# A minibinder interface on a VapC family toxin

Target, a VapC family toxin from a type II toxin-antitoxin system: MKRYVLDSYALIAYAKNEKGAEEVAGLLSKALHNEAELFLCVINWGEIYYITLRTQGKDKAELFRATLARYPITIVEANKELTLQAAQFKAFHKMSFADAFAAALAKNRKSVLVTGDKEFKSLESEIKINWL

Starting minibinder: MNVDKNLIFFRLELLTAIIDDPESPKNKKILKSANEIIAKSKEAVEKGEDLDEIYKEAKDLIKQV

Structure prediction before any mutation:
């Protein structure tokens, strides 16, 4: 069973029907049928939550939280080991710390990172990326 | 009911939570339609009714986003 990490880009593209949305929808269907495993780092989850809270208010942020919990996505907690890997990526690659957590999770869980964010380009030698 | 088909109703709920610029004319229309489809799907589930037509409505709406 293949393992995939979704970043914030992938989830937003799916919800808003942007480029790559149907590819993400296909992965979600596979996960529902136990044909793939999907992970989301809690930091990337929190990124979408706080942006929603700030721009749309608490009721919408809570709707996001409740709705996402119904998806076949495992939200992975950030421990010190994951944070160390993220820090190493952040130190040597031009990306946000939140993006570095998505990459760290992909490396640590031996998973394919699913994104359209080109800031991950410099990591192609270290992690496998499925470009949306 | 195919459990895959339920994902589209969750997708509409997710969209209503995170959509940018909800007051624009285009997005007000999308949100109104999304909320109506979500409500229809919940009512149909409660009554044990077939969701195929509501599923088709949801698919068509997503294409407009």
């Amino acid at each position: 069973m293949k393992r995939y990490v979704l970043d914030s880009y992938a989830l937003i593209a799916y919800a808003k029907n942007e480029k790559g949305a149907e590819e993400v929808a296909g992965l979600l269907s596979k996960a529902l049928h136990n044909e793939a495993e999907l992970f989301l780092c809690v930091i990337n989850w929190g990124e979408i939550y706080y942006i929603t809270l700030r721009t749309q208010g608490k009721d919408k942020a809570e709707l996001f939280r409740a709705t996402l919990a119904r998806y076949p996505i495992t939200i992975v907690e950030a421990n010190k080991e994951l944070t160390l890997q993220a820090a190493q990526f952040k130190a040597f690659h031009k990306m946000s710390f939140a993006d570095a957590f998505a990459a760290a999770l992909a490396k640590n869980r031996k998973s394919v990172l699913v994104t359209g964010d080109k800031e991950f380009k410099s990591l192609e030698s270290e992690i496998k990326i499925n470009w949306l | 009911m195919n459990v895959d088909k339920n994902l589209i109703f969750f997708r509409l709920e997710l969209l209503t939570a995170i959509i940018d610029d909800p007051e624009s004319p285009k997005n007000k229309k999308i949100l109104k339609s999304a909320n109506e489809i979500i409500a229809k799907s919940k009512e149909a589930v409660e009554k044990g009714e077939d969701l195929d037509e509501i599923y088709k409505e949801a698919k068509d709406l997503i294409k407009q986003v």

The site is mostly helical, with hydrophobic target residues such as Leu32 and Phe64 among charged ones such as Lys16, Glu22 and Arg70. The binder meets it through helix 1, the following loop and the C-terminal end of helix 3. All structures and binding effects described here are computed, not measured. Each candidate is compared with the parent sequence, the best design up to that point, and substitutions always refer to the binder.

## The face of helix 1 and the adjoining loop

Leu7 to Lys with Phe10 to Asn is predicted to diminish binding sharply. Leu7 lies against target Leu28, Leu32 and Tyr71, whereas lysine reaches only Leu32. Asn10 hydrogen-bonds to target Arg70 and Tyr71, but this apparently cannot offset the hydrophobic surface the pair gives up.

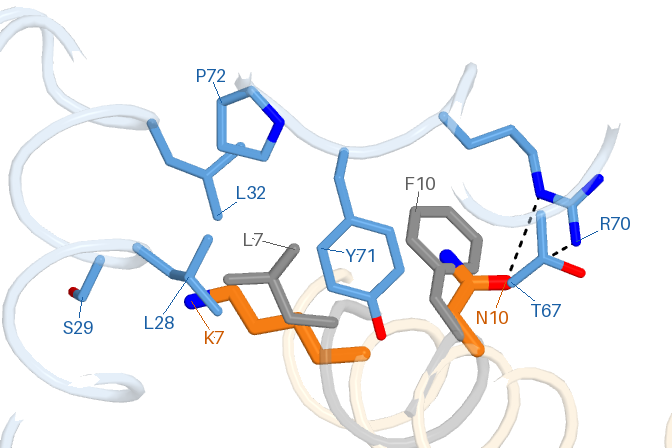
Leu7 to Lys and Phe10 to Asn near target Leu28, Leu32, Arg70 and Tyr71, with old side chains gray, new ones orange and target residues blue. Only one of the repeated predictions is pictured each time, with dashes for its possible hydrogen bonds; the text goes by what most predictions agree on, which may be fewer bonds.

Leu7 to Ala with Arg11 to Trp gives a much poorer predicted binder, for which no reliable bound arrangement emerges. In the parent sequence, Arg11 rests against target Tyr14, hydrogen-bonds to its backbone and to Asn17, and forms a salt bridge with Glu22. Tryptophan cannot supply that charge and alanine shortens a hydrophobic contact, so either could be responsible.

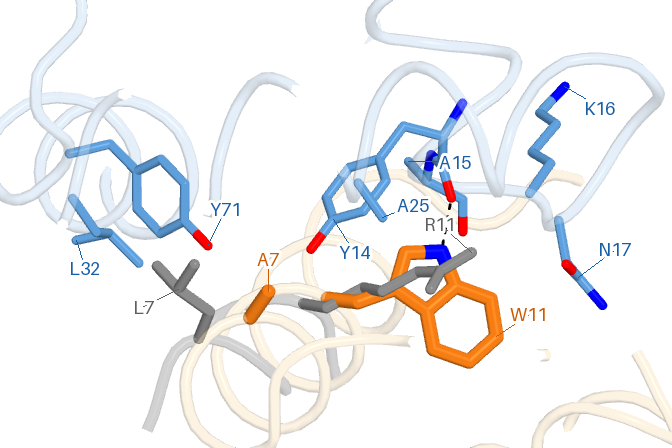
Leu7 to Ala and Arg11 to Trp near target Tyr14, Asn17, Leu32 and Tyr71.

Ile19 to Asn, in the loop, is expected to hurt badly, and it too leaves the binder's placement uncertain. Ile19 hydrogen-bonds to target Gln56 through its backbone, which asparagine could also do, so the contacts do not explain the loss.

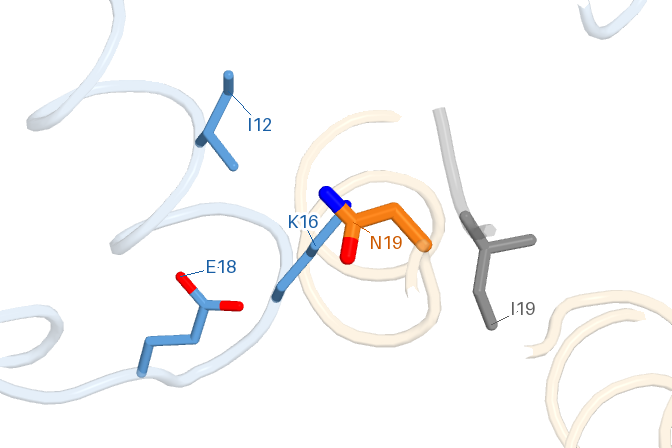
Ile19 to Asn, overlaid on the earlier design's pose, near target Ile12, Lys16 and Glu18.

## The ends and center of helix 1

With Asp4 to Glu and Ile18 to Leu, predicted binding is improved. Glu4 retains the hydrogen bonds to target Ser29 and His33. Position 18 shifts from target Ile12, Ala15 and Lys16 toward Thr52 and Phe64, which may suit leucine's shape, although neither substitution is tested alone. This candidate becomes the parent sequence.

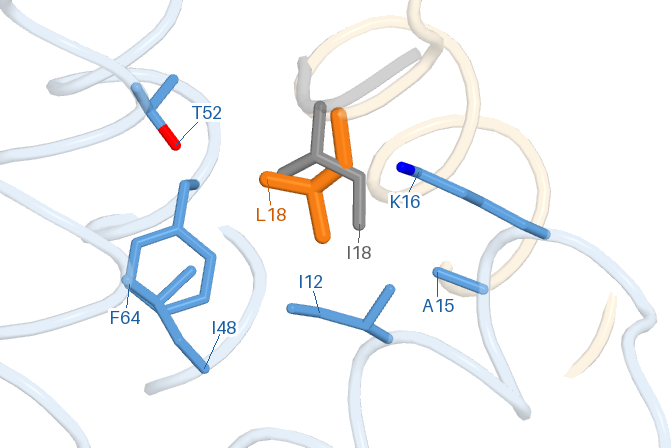
Ile18 to Leu among target Ile12, Ala15, Lys16, Ile48, Thr52 and Phe64.

Arg11 to His is predicted to diminish binding greatly. Histidine still touches target Tyr14 and hydrogen-bonds to its backbone and that of Ala15, but the links to Asn17 and Glu22 disappear. The shorter, largely neutral side chain probably lacks the reach and charge they require.

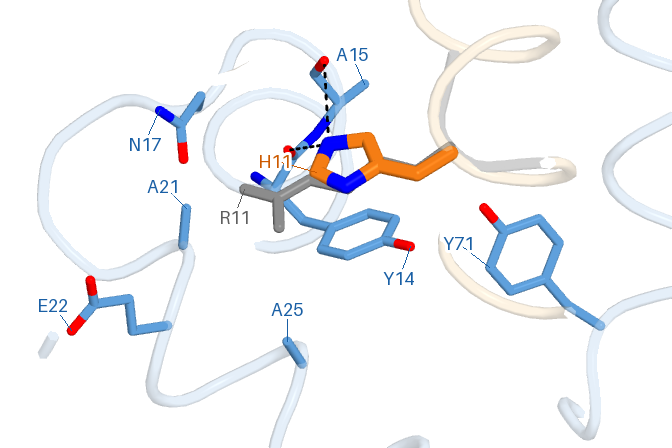
Arg11 to His near target Tyr14, Ala15, Asn17 and Glu22.

Val3 to Ala is expected to help. Both side chains touch target Leu32, and the backbone of binder Leu7 gains a hydrogen bond to target Tyr14. A smaller residue may let this end of the helix settle closer. Ala3 joins Glu4 and Leu18 in the parent sequence.

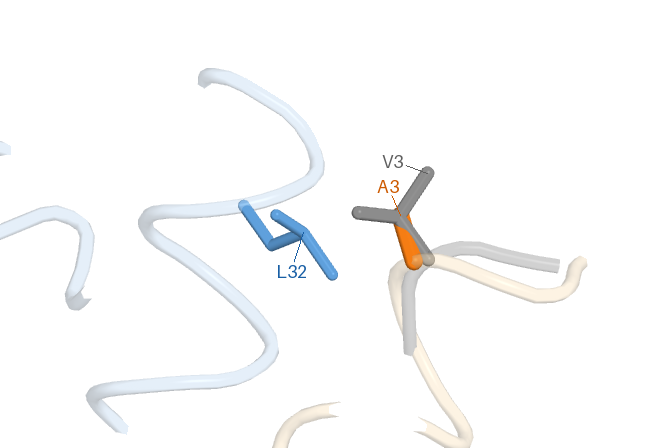
Val3 to Ala beside target Leu32.

Predicted binding is strongly reduced by Arg11 to Val. Valine makes nonpolar contact with target Tyr14 and Ala15 but offers nothing to Asn17 or Glu22. Binder Leu7 also loses its backbone hydrogen bonds to target Tyr14 and Tyr71, suggesting that the disturbance spreads along the helix.

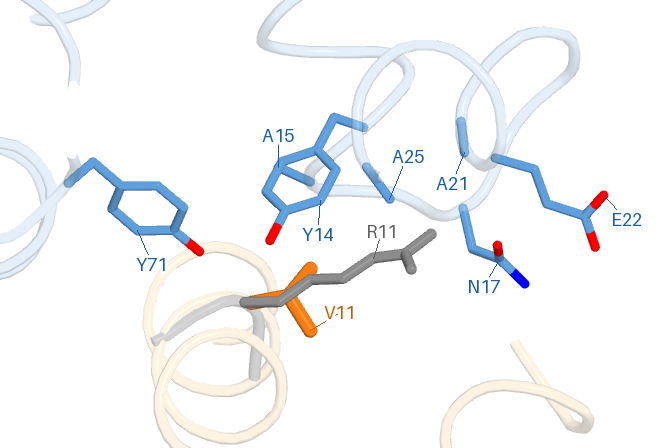
Arg11 to Val near target Tyr14, Ala15, Asn17 and Glu22.

The candidate carrying Leu18 to Lys and Pro22 to Val is a far poorer predicted binder. Leu18 in the parent sequence sits against target Ile48, Thr52 and Phe64. Lysine hydrogen-bonds to Thr52 and Gln56 but leaves Phe64, and it brings a positive charge close to target Lys16, which is plausibly unfavorable. Pro22 only grazes target Gln56 and valine makes no lasting contact, though removing proline could also loosen the loop.

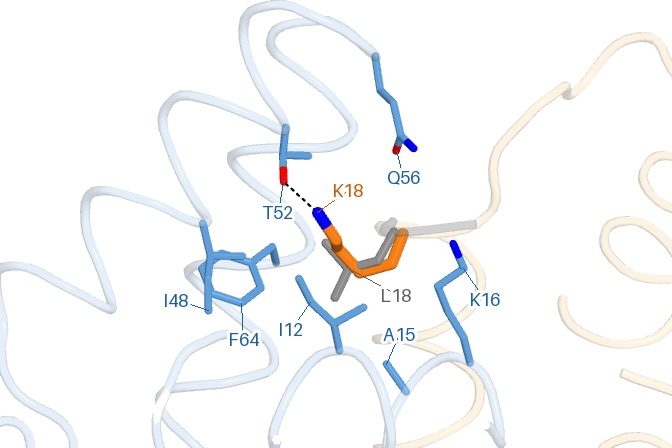
Leu18 to Lys among target Lys16, Ile48, Thr52, Gln56 and Phe64.

Glu4 to His with Arg11 to Phe is expected to hurt severely, and the model finds no dependable complex. Glu4 in the parent sequence hydrogen-bonds to target Ser29 and touches Leu32. Phenylalanine cannot reproduce arginine's polar interactions, in line with the earlier losses at position 11, but His4 may contribute too.

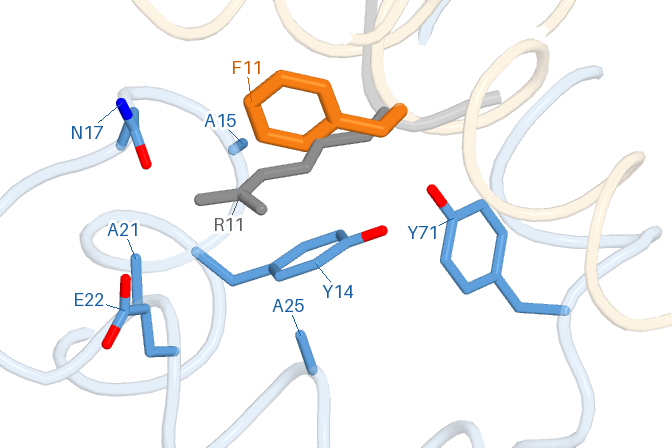
Arg11 to Phe near target Tyr14, Asn17 and Glu22.

Combining Phe10 to Tyr with Arg11 to Leu leaves predicted binding greatly reduced. Tyr10 preserves the contacts with target Arg70 and Tyr71. Leu11, like valine, touches target Tyr14 and Ala15 while giving up Asn17 and Glu22, making it the likelier cause.

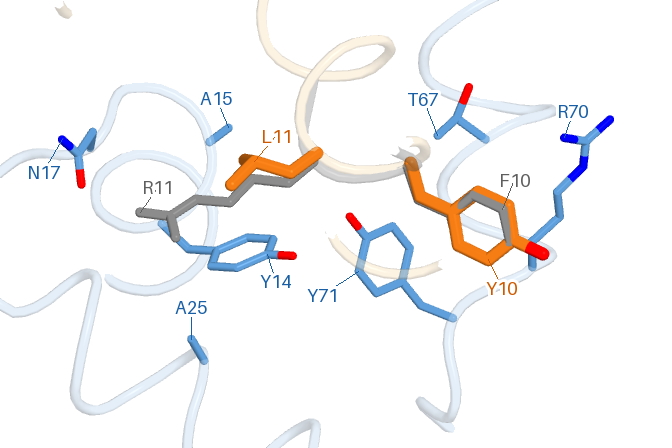
Phe10 to Tyr and Arg11 to Leu near target Tyr14, Asn17, Arg70 and Tyr71.

## The loop and the Arg70 edge of the site

Ile19 to Met leaves predicted binding essentially unchanged, so the parent sequence keeps isoleucine. The backbone hydrogen bond to target Gln56 persists. Since methionine is tolerated and asparagine is not, hydrophobic character may matter here, perhaps for the loop's conformation.

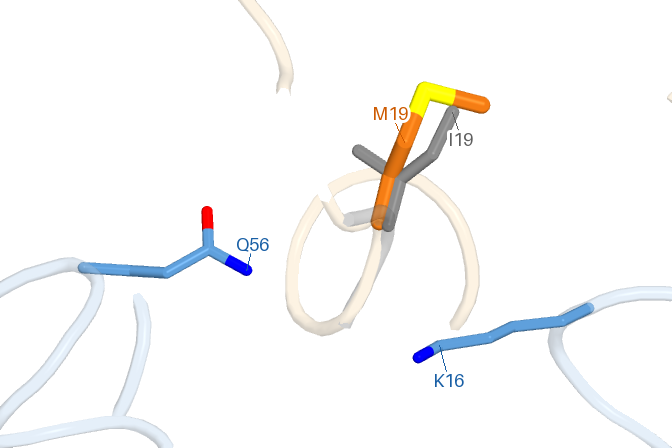
Ile19 to Met near target Lys16 and Gln56.

Leu7 to Tyr with Phe10 to Ala is predicted to diminish binding. Tyr7 touches target Leu32, Tyr71 and Pro72, but loses Leu28 and the backbone hydrogen bonds made by leucine. Ala10 keeps target Tyr71 but no longer reaches Arg70. A larger ring at one position apparently does not make up for removing the ring at the other.

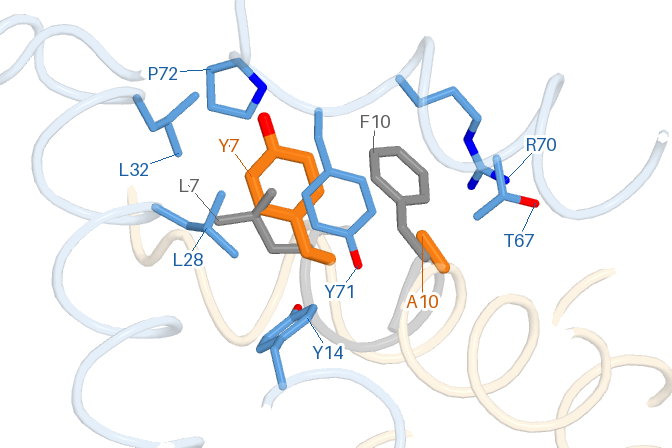
Leu7 to Tyr and Phe10 to Ala near target Leu28, Leu32, Arg70, Tyr71 and Pro72.

Glu13 to Arg has little effect on predicted binding and is not adopted. Arginine stays against target Thr67 without glutamate's hydrogen bond. Glu13 forms a salt bridge with target Arg70 in only some models, and tolerance of the charge reversal suggests that this pairing adds little.

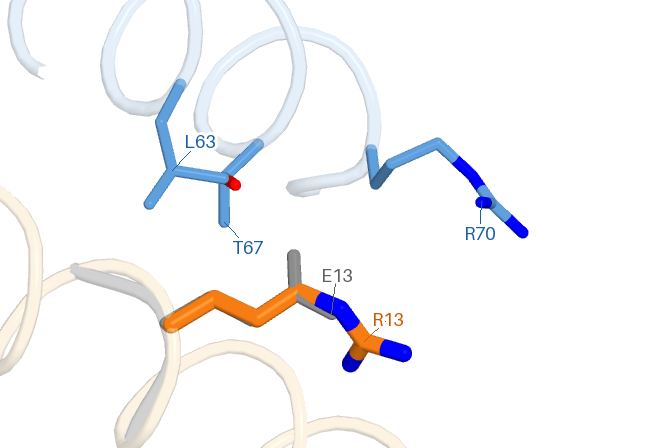
Glu13 to Arg near target Leu63, Thr67 and Arg70.

## Helix 3 and the flanks of the interface

Lys63 to Ala, in helix 3, is expected neither to help nor to hurt, and the parent sequence stands. Both residues only brush target Asn17, so there is little to lose. The hydrogen bond from binder Leu7 to target Tyr14 also disappears without a clear penalty, so that bond alone is unlikely to explain the benefit of Ala3.

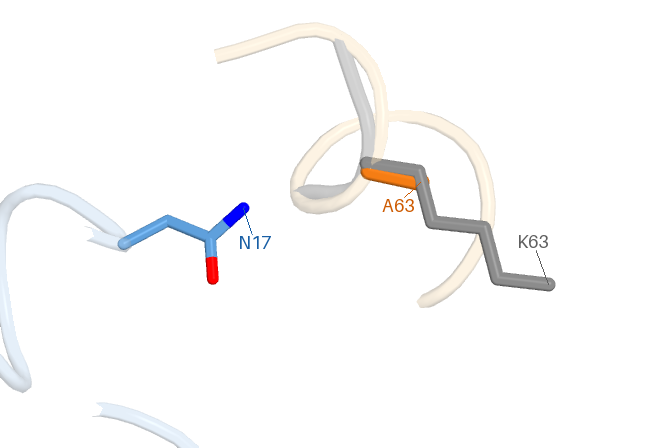
Lys63 to Ala beside target Asn17.

With Leu18 to Val and Ile62 to Met, predicted binding is about the same, and neither is carried forward. Met62 retains the contact and backbone hydrogen bond with target Asn17. Val18 trades target Ile48, Thr52 and Phe64 for Ile12 and Lys16. Unless methionine is compensating, position 18 seems to accept either set of neighbors, which cautions against crediting Leu18 for the earlier gain.

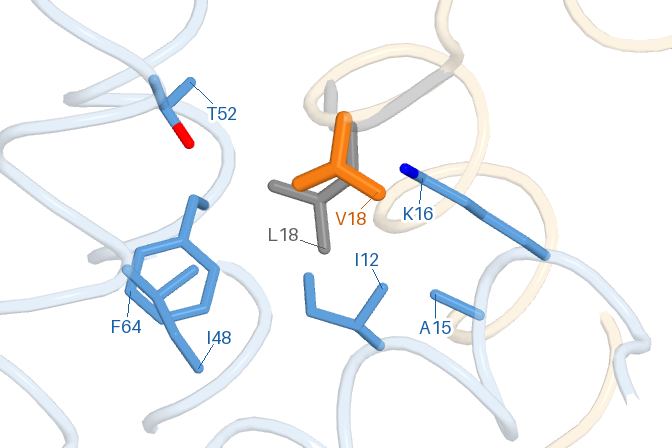
Leu18 to Val among target Ile12, Lys16, Ile48, Thr52 and Phe64.

Ala3 to Ile produces a poorer predicted binder. Isoleucine still touches target Leu32, while binder Leu7 loses its hydrogen bond to target Tyr14. Alanine thus outperforms both valine and isoleucine, suggesting either limited room or a benefit from its stronger helix-forming tendency.

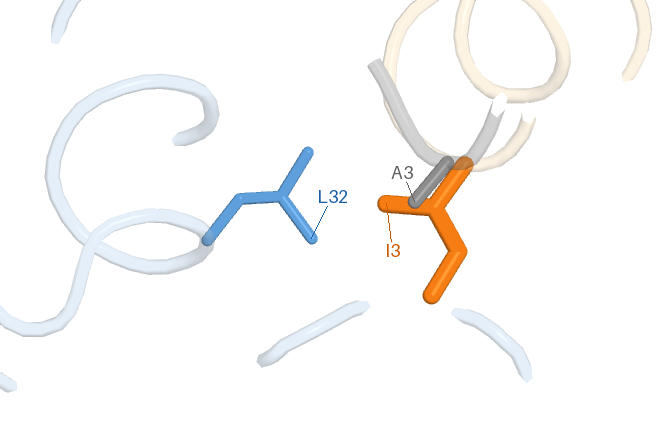
Ala3 to Ile beside target Leu32.

Predicted binding is effectively unchanged by Asp20 to Glu, and aspartate stays. Either acid forms a salt bridge with target Lys16, whose flexible side chain presumably accommodates the extra length.

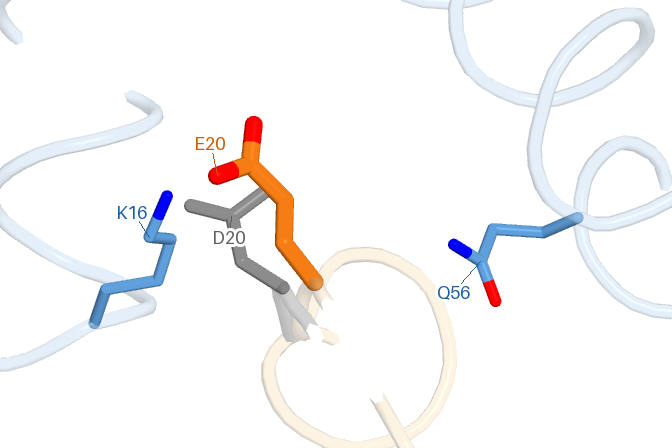
Asp20 to Glu near target Lys16 and Gln56.

Phe10 to Tyr alone gives a comparable predicted binder and is not retained. The ring still lies against target Arg70 and Tyr71, and an added hydrogen bond to Arg70 brings no evident gain. This points to Leu11 as the source of the large loss when the two were combined.

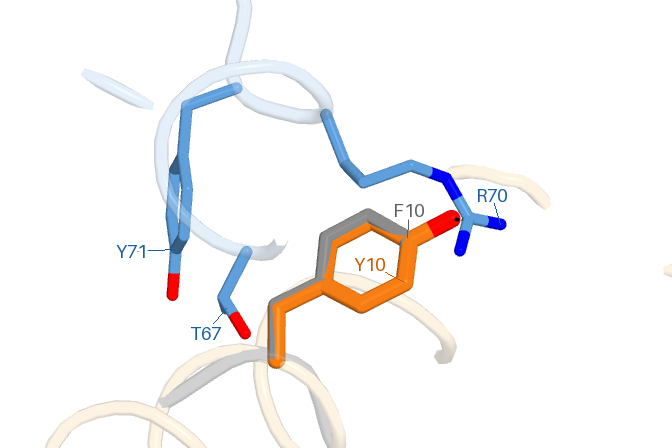
Phe10 to Tyr near target Thr67, Arg70 and Tyr71.

## The complete interface

The best design carries Val3 to Ala, Asp4 to Glu and Ile18 to Leu. It is a far better predicted binder than the starting design, and its interface is modelled with confidence.

Final minibinder: MNAEKNLIFFRLELLTALIDDPESPKNKKILKSANEIIAKSKEAVEKGEDLDEIYKEAKDLIKQV

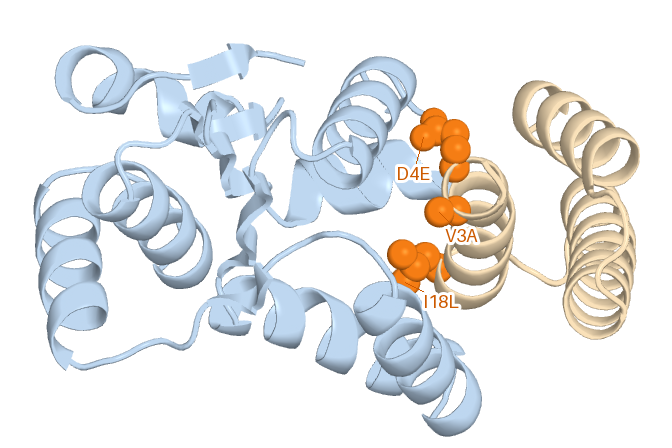
The final complex, with the target pale blue, the binder pale orange and side chains that differ from the start shown as orange spheres.

The predictions most clearly favor arginine at binder position 11, where a long, positive side chain links target Tyr14, Asn17 and Glu22. Every candidate with an aromatic, aliphatic or histidine replacement fares much worse. Nearby, they favor leucine at 7 against target Leu28, Leu32 and Tyr71, and an aromatic ring at 10 against Arg70 and Tyr71, although the losses at these positions come from paired substitutions. Position 3 does best with alanine, and the favored Glu4 hydrogen-bonds to target Ser29.

Farther along, the predictions favor hydrophobic residues at 18 and 19, and either acid serves at 20 opposite target Lys16. Binder Leu14 and Ala17 cover the area around target Phe64 but remain untested, while positions 13 and 63 tolerate the substitutions tried. The changes to avoid, on these predictions, are replacing Arg11, adding branched bulk at 3, placing asparagine at 19 and, less certainly, putting lysine at 7 or 18.